The target was a CHASE2 domain-containing protein from Cyanobacteriota.

Target sequence: MPNPNQRLIRTLALGWIAFGALGLGFRQLLSGPTVTVIIDRSYCDPAQWRQLADQYAALYAQQTQRQLTIEQVIYVSDLGAIVPNAVPSPDEVRSLNPSGLSDPAEIQQATAANPGATVLLCGQ

Starting antibody Fv: VH: QVQLVQSGAEVKKPGASVKVSCKASGYTFTDYIIHWVRQAPGQGLEWMGYINPDEGVTNYHQNFKDRVTMTRDTSISTAYMELSRLRSDDTAVYYCARMPWAYYRDDFESPWGQGTTVTVSS VL: DIVMSQSPSSLSASVGDRVTITCKSSQSLTSVYYGKNFLAWYQQKPGKSPKLLIYWGDKRESGVPDRFSGSGSGTDFTLTISSLQPEDFATYYCQQLYSKYTFGQGTKLEIK

The predicted pose of the binder on its target:
Amino acid sequence: MPNPNQRLIRTLALGWIAFGALGLGFRQLLSGPTVTVIIDRSYCDPAQWRQLADQYAALYAQQTQRQLTIEQVIYVSDLGAIVPNAVPSPDEVRSLNPSGLSDPAEIQQATAANPGATVLLCGQ
Amino acid sequence: QVQLVQSGAEVKKPGASVKVSCKASGYTFTDYIIHWVRQAPGQGLEWMGYINPDEGVTNYHQNFKDRVTMTRDTSISTAYMELSRLRSDDTAVYYCARMPWAYYRDDFESPWGQGTTVTVSS
Amino acid sequence: DIVMSQSPSSLSASVGDRVTITCKSSQSLTSVYYGKNFLAWYQQKPGKSPKLLIYWGDKRESGVPDRFSGSGSGTDFTLTISSLQPEDFATYYCQQLYSKYTFGQGTKLEIK
């Protein structure tokens, strides 16, 4: 049978568990909005590609700081829209060899399918 | 200097195939799309498609999709266009070319090959 | 396909004249994402390969004389030659660079 001290300990433990659960839930709510990132990987000067990769790294760092969550990255080029299996690291984007033709129709299609997506273009 | 040099003139019979080559020099071949365009005698320019020489991926105009094959050999910086089941109305000058894209600037070039005359006659 | 319509099909003009050639596309060639009009103009002299004159609707290719200028946006584009020279006898083509790169039918310019 629980005595008064055991009831107090149980109540305090449940209070700490509830406090912890609320704190964990609050941290999840502070993760920021989800975003899709569309990257144009058509041919681009190495210096301009590094600038694009730096912009991606800044977005990626905001995810680490819980200011946003990158839901997916979509690479767009003459090959169409390609979604990597996992959200790439900044180093993976920086090491890509951008090549081929820009495709305004593919960019338009990808943004229409993903309203509010962040579009990264070379030279911006 | 950036240059595209094409293979020589061809005479073919209906039903045959023709394969035109386009050798690139003066730049990194795998960085730039190669387009193919044809021009029948006295007619305008007709875009046939392109090849991305980096991965060999192609995009063809619907009118040629069933008969054209574009390939490349990166070891000799050469693109190829093959048109099969030739008809007399395939008689044309065939060009390879680089063309502008979204990041094209003053320091880029858009060279065209000299053209390859293909004559299809019975 | 994006259909490109040029007008006129041919014209004659004298050296020194101002010449205007128009090109209309079946859909807008303006991309808000790139901030550009995806249209080019080419010159082709008899027996020669086409030569790029104008890209992005209004940017002159390196080495192209200042008398050539491009303008327009959306679906309507214009090539202007401000003072026609004897060497400008040629056929002129517009080309959309938006999707699958179709050409207009051409405008033959004859110098009187």

All structures and binding effects described here, however plausible, were computed rather than measured.

Step 1 combined Y to A at position H:50 with S to T at L:99 (H: and L: mark the sequentially numbered heavy and light chains; target residues have no prefix). The variant was predicted to bind less strongly than the start. H:Y50, in CDR-H2, had rested against D78 and L101, whereas alanine made no lasting contact. L:T99, in CDR-L3, sat more firmly against A105. The lost ring may have outweighed that gain, though the edits were not separated.

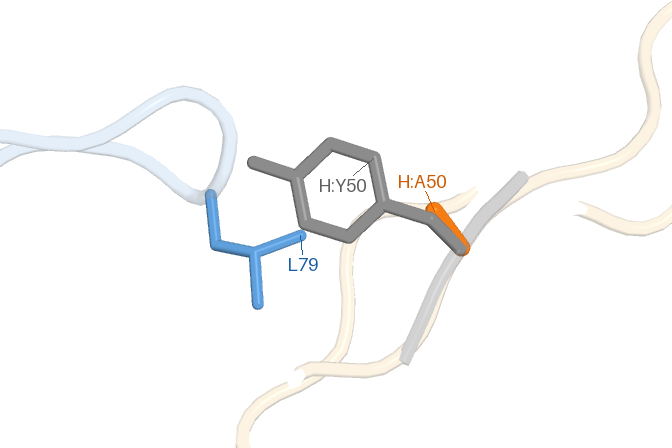
Y to A at H:50 near L79, with the old binder overlaid on the new pose, the old side chain gray, the new one orange and the target blue. These views use one predicted model apiece and draw its polar contacts as dashes; only those that persist from model to model count as bonds in the text.

Step 2 examined E to D at H:55, in CDR-H2. Predicted binding was enhanced, and the variant became the running best. Glutamate had found no stable partner, but aspartate hydrogen-bonded to S99, and H:Y50 gained a bond to the L101 backbone. The shorter side chain presumably held its carboxylate better placed for the serine hydroxyl.

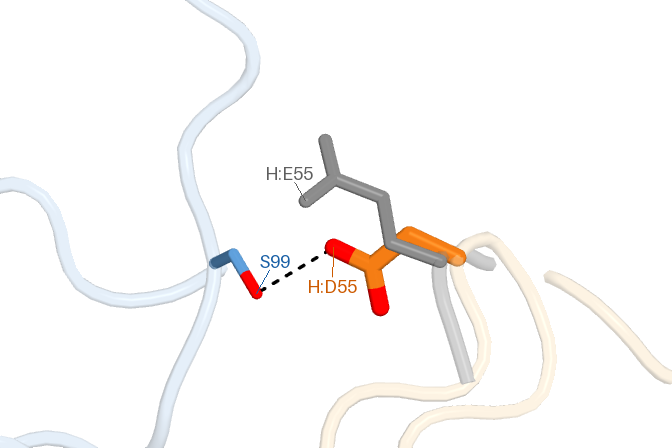
E to D at H:55 beside S99, with the old binder overlaid on the new pose.

As for step 3, M to N at H:99 in CDR-H3, the binder ended up with weaker predicted binding. Methionine had made no consistent target contact, and asparagine only grazed L101. H:D55 reached N97 and H:Y104 reached C122, but H:Y103 lost its D40 hydrogen bond and C44 contact, and the H:A102 backbone released S102. Methionine may have supported the loop's shape.

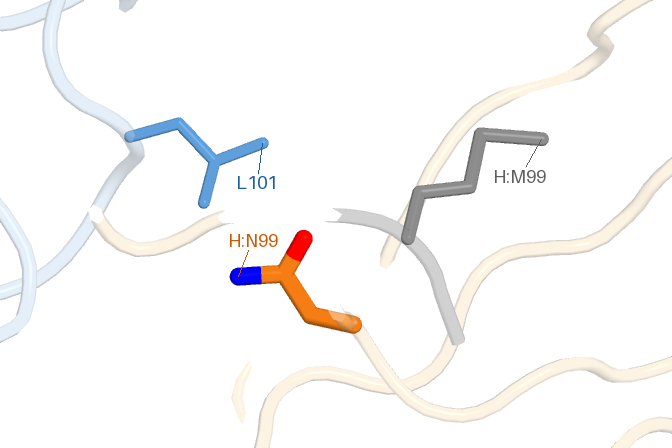
M to N at H:99, shown with L101.

In the step 4 variant, V to Y at H:57 in CDR-H2, modelled recognition of the target was poorer than in the running best. Tyrosine kept valine's contact with L79 and added G100, so the contacts did not explain the decline.

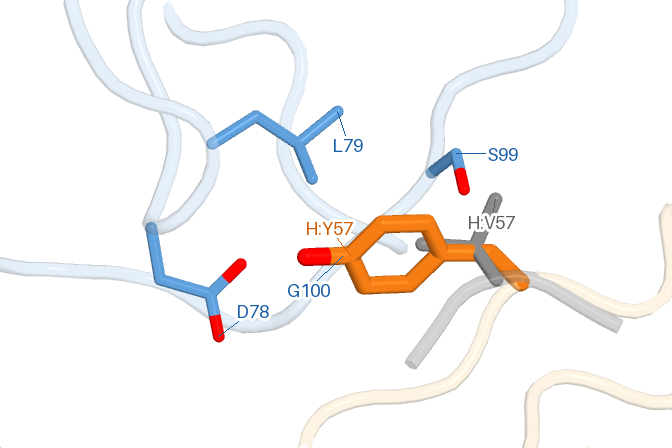
V to Y at H:57, shown with D78, L79, S99 and G100.

The step 5 variant, S to D at L:31 in CDR-L1, was expected to bind less strongly. Both residues lay against P104, and H:D55 gained a hydrogen bond to N97. The contacts gave no clear cause, although partly burying a charge beside a nonpolar proline could have been costly.

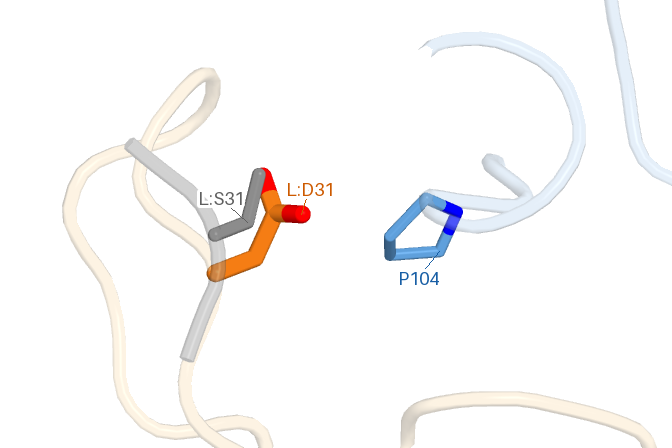
S to D at L:31, shown with P104.

Step 6 examined Y to F at H:103, in CDR-H3. Computed binding was diminished. Tyrosine had hydrogen-bonded to D40 and the C122 backbone. Phenylalanine stayed against C44 and C122 and added L121, but made neither bond. H:A102 also lost its backbone bond to S102, while H:D55 gained one to N97. The hydroxyl seemed to be worth more than the extra nonpolar contact.

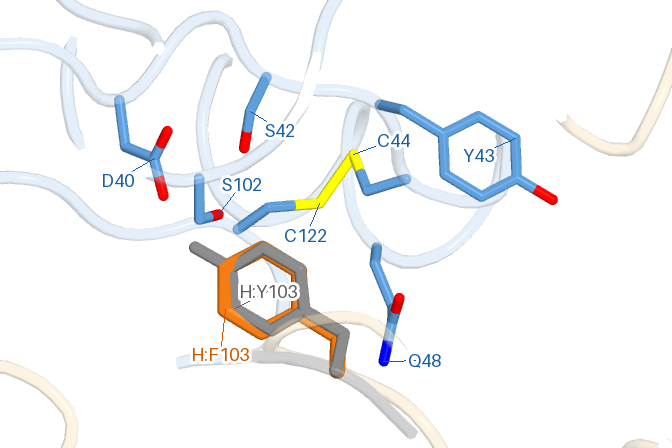
Y to F at H:103 among residues including D40, C44, S102 and C122.

With Y to R at H:103 in step 7, the binder was predicted to end up binding far worse. Arginine kept the C44 and C122 contacts, formed a salt bridge with D40, and hydrogen-bonded to S42, S102 and the Y43 and C122 backbones. The H:T30 backbone gained a bond to Y43, while that from H:A102 to S102 disappeared. These polar contacts may not have repaid the cost of desolvating and ordering a flexible, charged side chain.

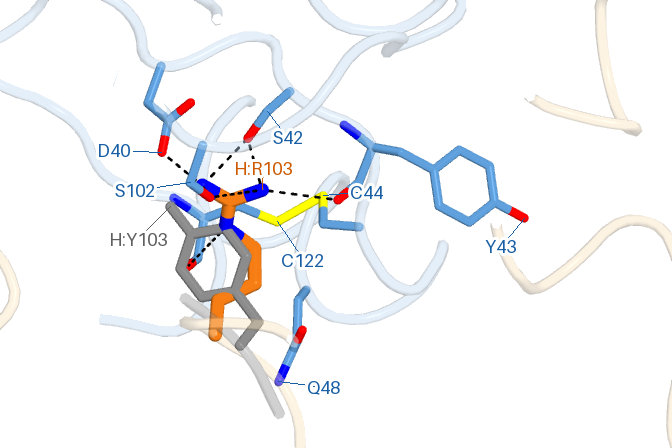
Y to R at H:103 among residues including D40, S42, Y43, S102 and C122.

In the step 8 variant, N to L at H:59 with R to S at H:105, predicted recognition was poorer than in the running best. In CDR-H2, leucine touched D78 and L79 but could not replace asparagine's hydrogen bond to D78. In CDR-H3, serine gave up arginine's marginal contact with Q48. The H:A102 bond to S102 was again lost. Setting a nonpolar group against D78 was a plausible cost, but either edit could have been responsible.

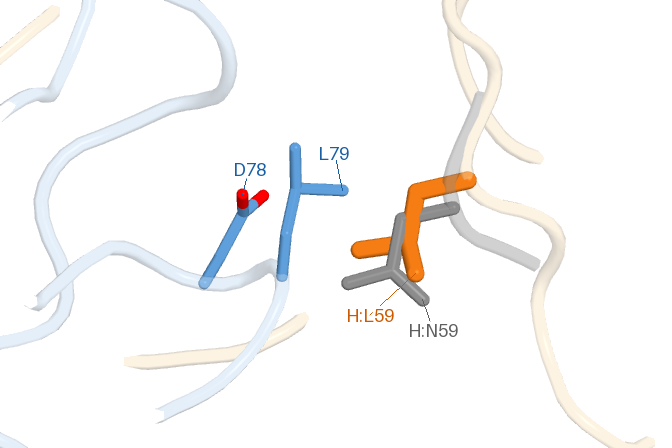
N to L at H:59, shown with D78 and L79.

The step 9 variant, Y to V at L:33 in CDR-L1, was predicted to bind more strongly, and the edit was carried forward alongside H:D55. Tyrosine had spread over I107, Q108, T111 and V119, hydrogen-bonding to T111. Valine settled against I107 and L121. Meanwhile H:H35 met L101, and H:N52 and H:W101 bonded to the backbones of S99 and Y43, respectively. A compact residue on this aliphatic patch may have let the heavy chain seat better.

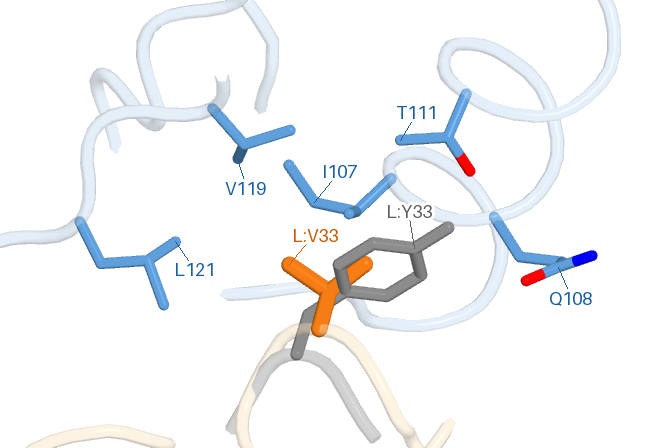
Y to V at L:33, shown with I107, Q108, T111, V119 and L121.

Step 10 examined Y to K at the neighbouring L:34. Predicted binding was greatly diminished. Tyrosine had hydrogen-bonded to D40 with its ring among P104, I107 and L121. The variant could not be placed reliably on the target, so its contacts were unknown. Although opposite in charge to D40, lysine was presumably a poor substitute for a ring in these hydrophobic surroundings.

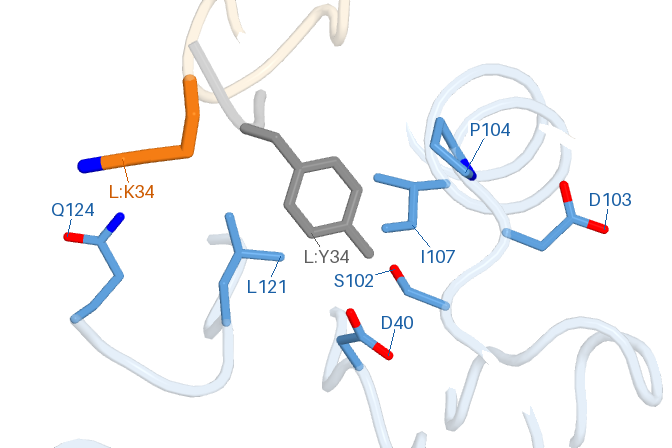
Y to K at L:34 among residues including D40, P104, I107 and L121.

As for step 11, I to L at H:33 with F to Y at L:38, the binder ended up with far weaker modelled binding. Leucine, in CDR-H1, kept L101 and added Y43, while tyrosine, in CDR-L1, stayed on P104. New contacts appeared elsewhere with G100, S102 and P104, but H:N59 left L79, and H:N52 and H:W101 lost their bonds to the target backbone. This suggested an unfavourable shift that could not be assigned to either edit alone.

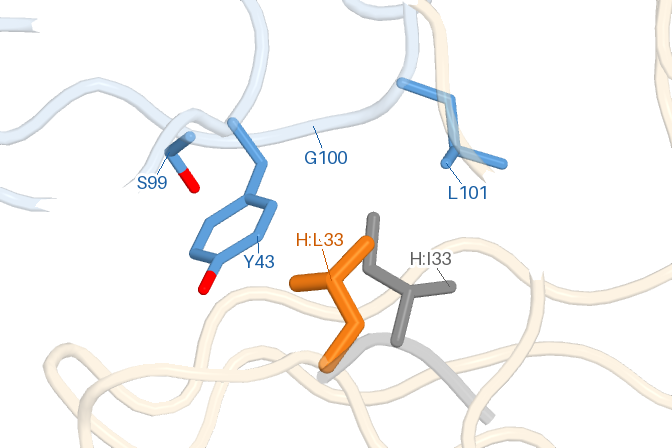
I to L at H:33, shown with Y43, S99, G100 and L101.

In the step 12 variant, I to F at H:33 with W to Y at H:101, computed recognition was improved over the running best, and both edits were kept. Phenylalanine covered Y43 and G100 as well as L101. In CDR-H3, tyrosine preserved tryptophan's packing and backbone bond with Y43, lay against L101 and S102, and added hydrogen bonds to S42 and the S102 backbone. H:N52 lost its bond to S99. Together the rings appeared to fit this surface better, though their separate shares were unknown.

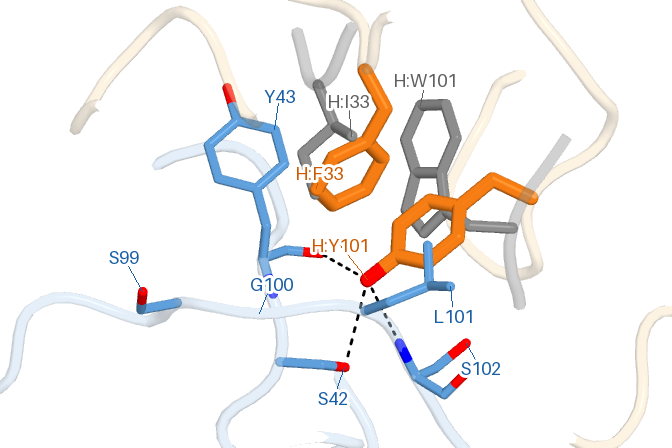
W to Y at H:101 and I to F at H:33, shown with S42, Y43 and S99 through S102.

The step 13 variant, A to R at H:102 in CDR-H3, was expected to bind about as strongly as the running best, and was not kept. Alanine had only brushed S102, whereas arginine formed a salt bridge with D45. H:Y104 also engaged D45, but H:Y103 traded its packing against D40 and C44 for S102. The gains and losses may have cancelled.

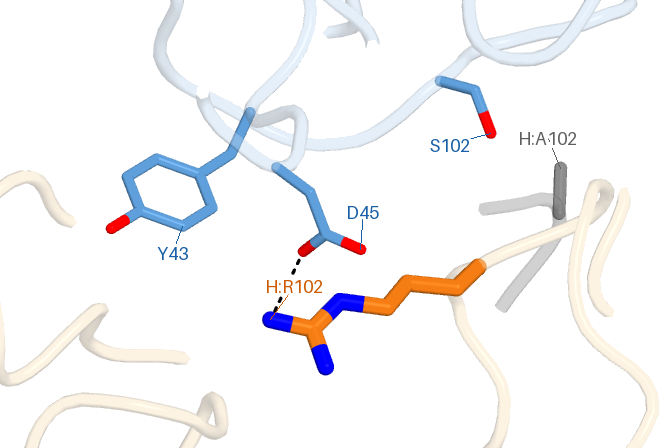
A to R at H:102, shown with Y43, D45 and S102.

Step 14 examined A to N at H:102 with Y to I at L:98. Expected binding was diminished. Asparagine found no regular partner, and isoleucine, in CDR-L3, touched P104 and A105 as tyrosine had. H:N52 and H:D54 gained interactions with Y43, but H:Y103 lost packing against D40 and C44, and L:S99 lost its hydrogen bond to D103. These indirect losses may have mattered, whichever edit caused them.

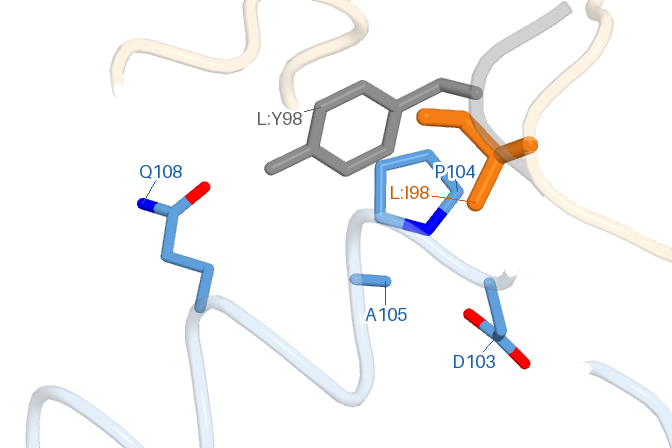
Y to I at L:98, shown with D103, P104, A105 and Q108.

With Y to R at H:50 and F to I at L:38 in step 15, the binder was predicted to bind far worse. H:Y50 had lain against D78 and L101, hydrogen-bonding to the former and to the latter's backbone, and L:F38 had covered P104. No dependable arrangement emerged for the variant. Losing aromatic packing at either site was a possible cause.

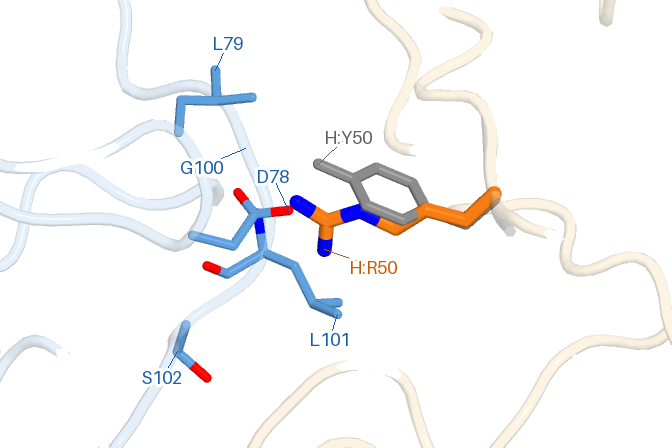
Y to R at H:50, with the variant overlaid on the earlier design's pose beside D78, L79, G100, L101 and S102.

The overall best was the step 12 design, carrying E to D at H:55, Y to V at L:33, I to F at H:33 and W to Y at H:101. It was predicted to bind far better than the start, with a confidently modelled interface.

Final sequence: VH: QVQLVQSGAEVKKPGASVKVSCKASGYTFTDYFIHWVRQAPGQGLEWMGYINPDDGVTNYHQNFKDRVTMTRDTSISTAYMELSRLRSDDTAVYYCARMPYAYYRDDFESPWGQGTTVTVSS VL: DIVMSQSPSSLSASVGDRVTITCKSSQSLTSVVYGKNFLAWYQQKPGKSPKLLIYWGDKRESGVPDRFSGSGSGTDFTLTISSLQPEDFATYYCQQLYSKYTFGQGTKLEIK

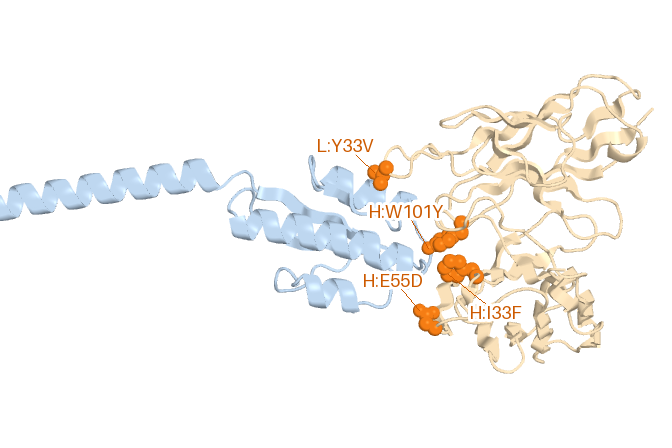
The whole final complex, with the target pale blue, the binder pale orange and side chains that differ from the start as orange spheres.

The predictions favoured tyrosines at H:103 and L:34, each pairing ring packing with a hydrogen bond to D40. The best design surrounded L101 with aromatics, H:F33, H:Y50, H:Y101 and L:Y101, while L:F38 and L:Y98 covered P104, although none of these positions was edited alone. Short polar residues served S99 (H:D55) and D78 (H:N59), and valine was preferred to tyrosine both at H:57, against L79, and at L:33, against I107, V119 and L121.

The predictions disfavoured dropping the H:103 hydroxyl, putting aspartate at L:31 or asparagine at H:99, and especially the pairings of H:L33 with L:Y38 and H:R50 with L:I38. Added contacts alone did not ensure better predicted binding. Around the acidic D40, neutral rings bearing a hydroxyl were strongly favoured over lysine or arginine.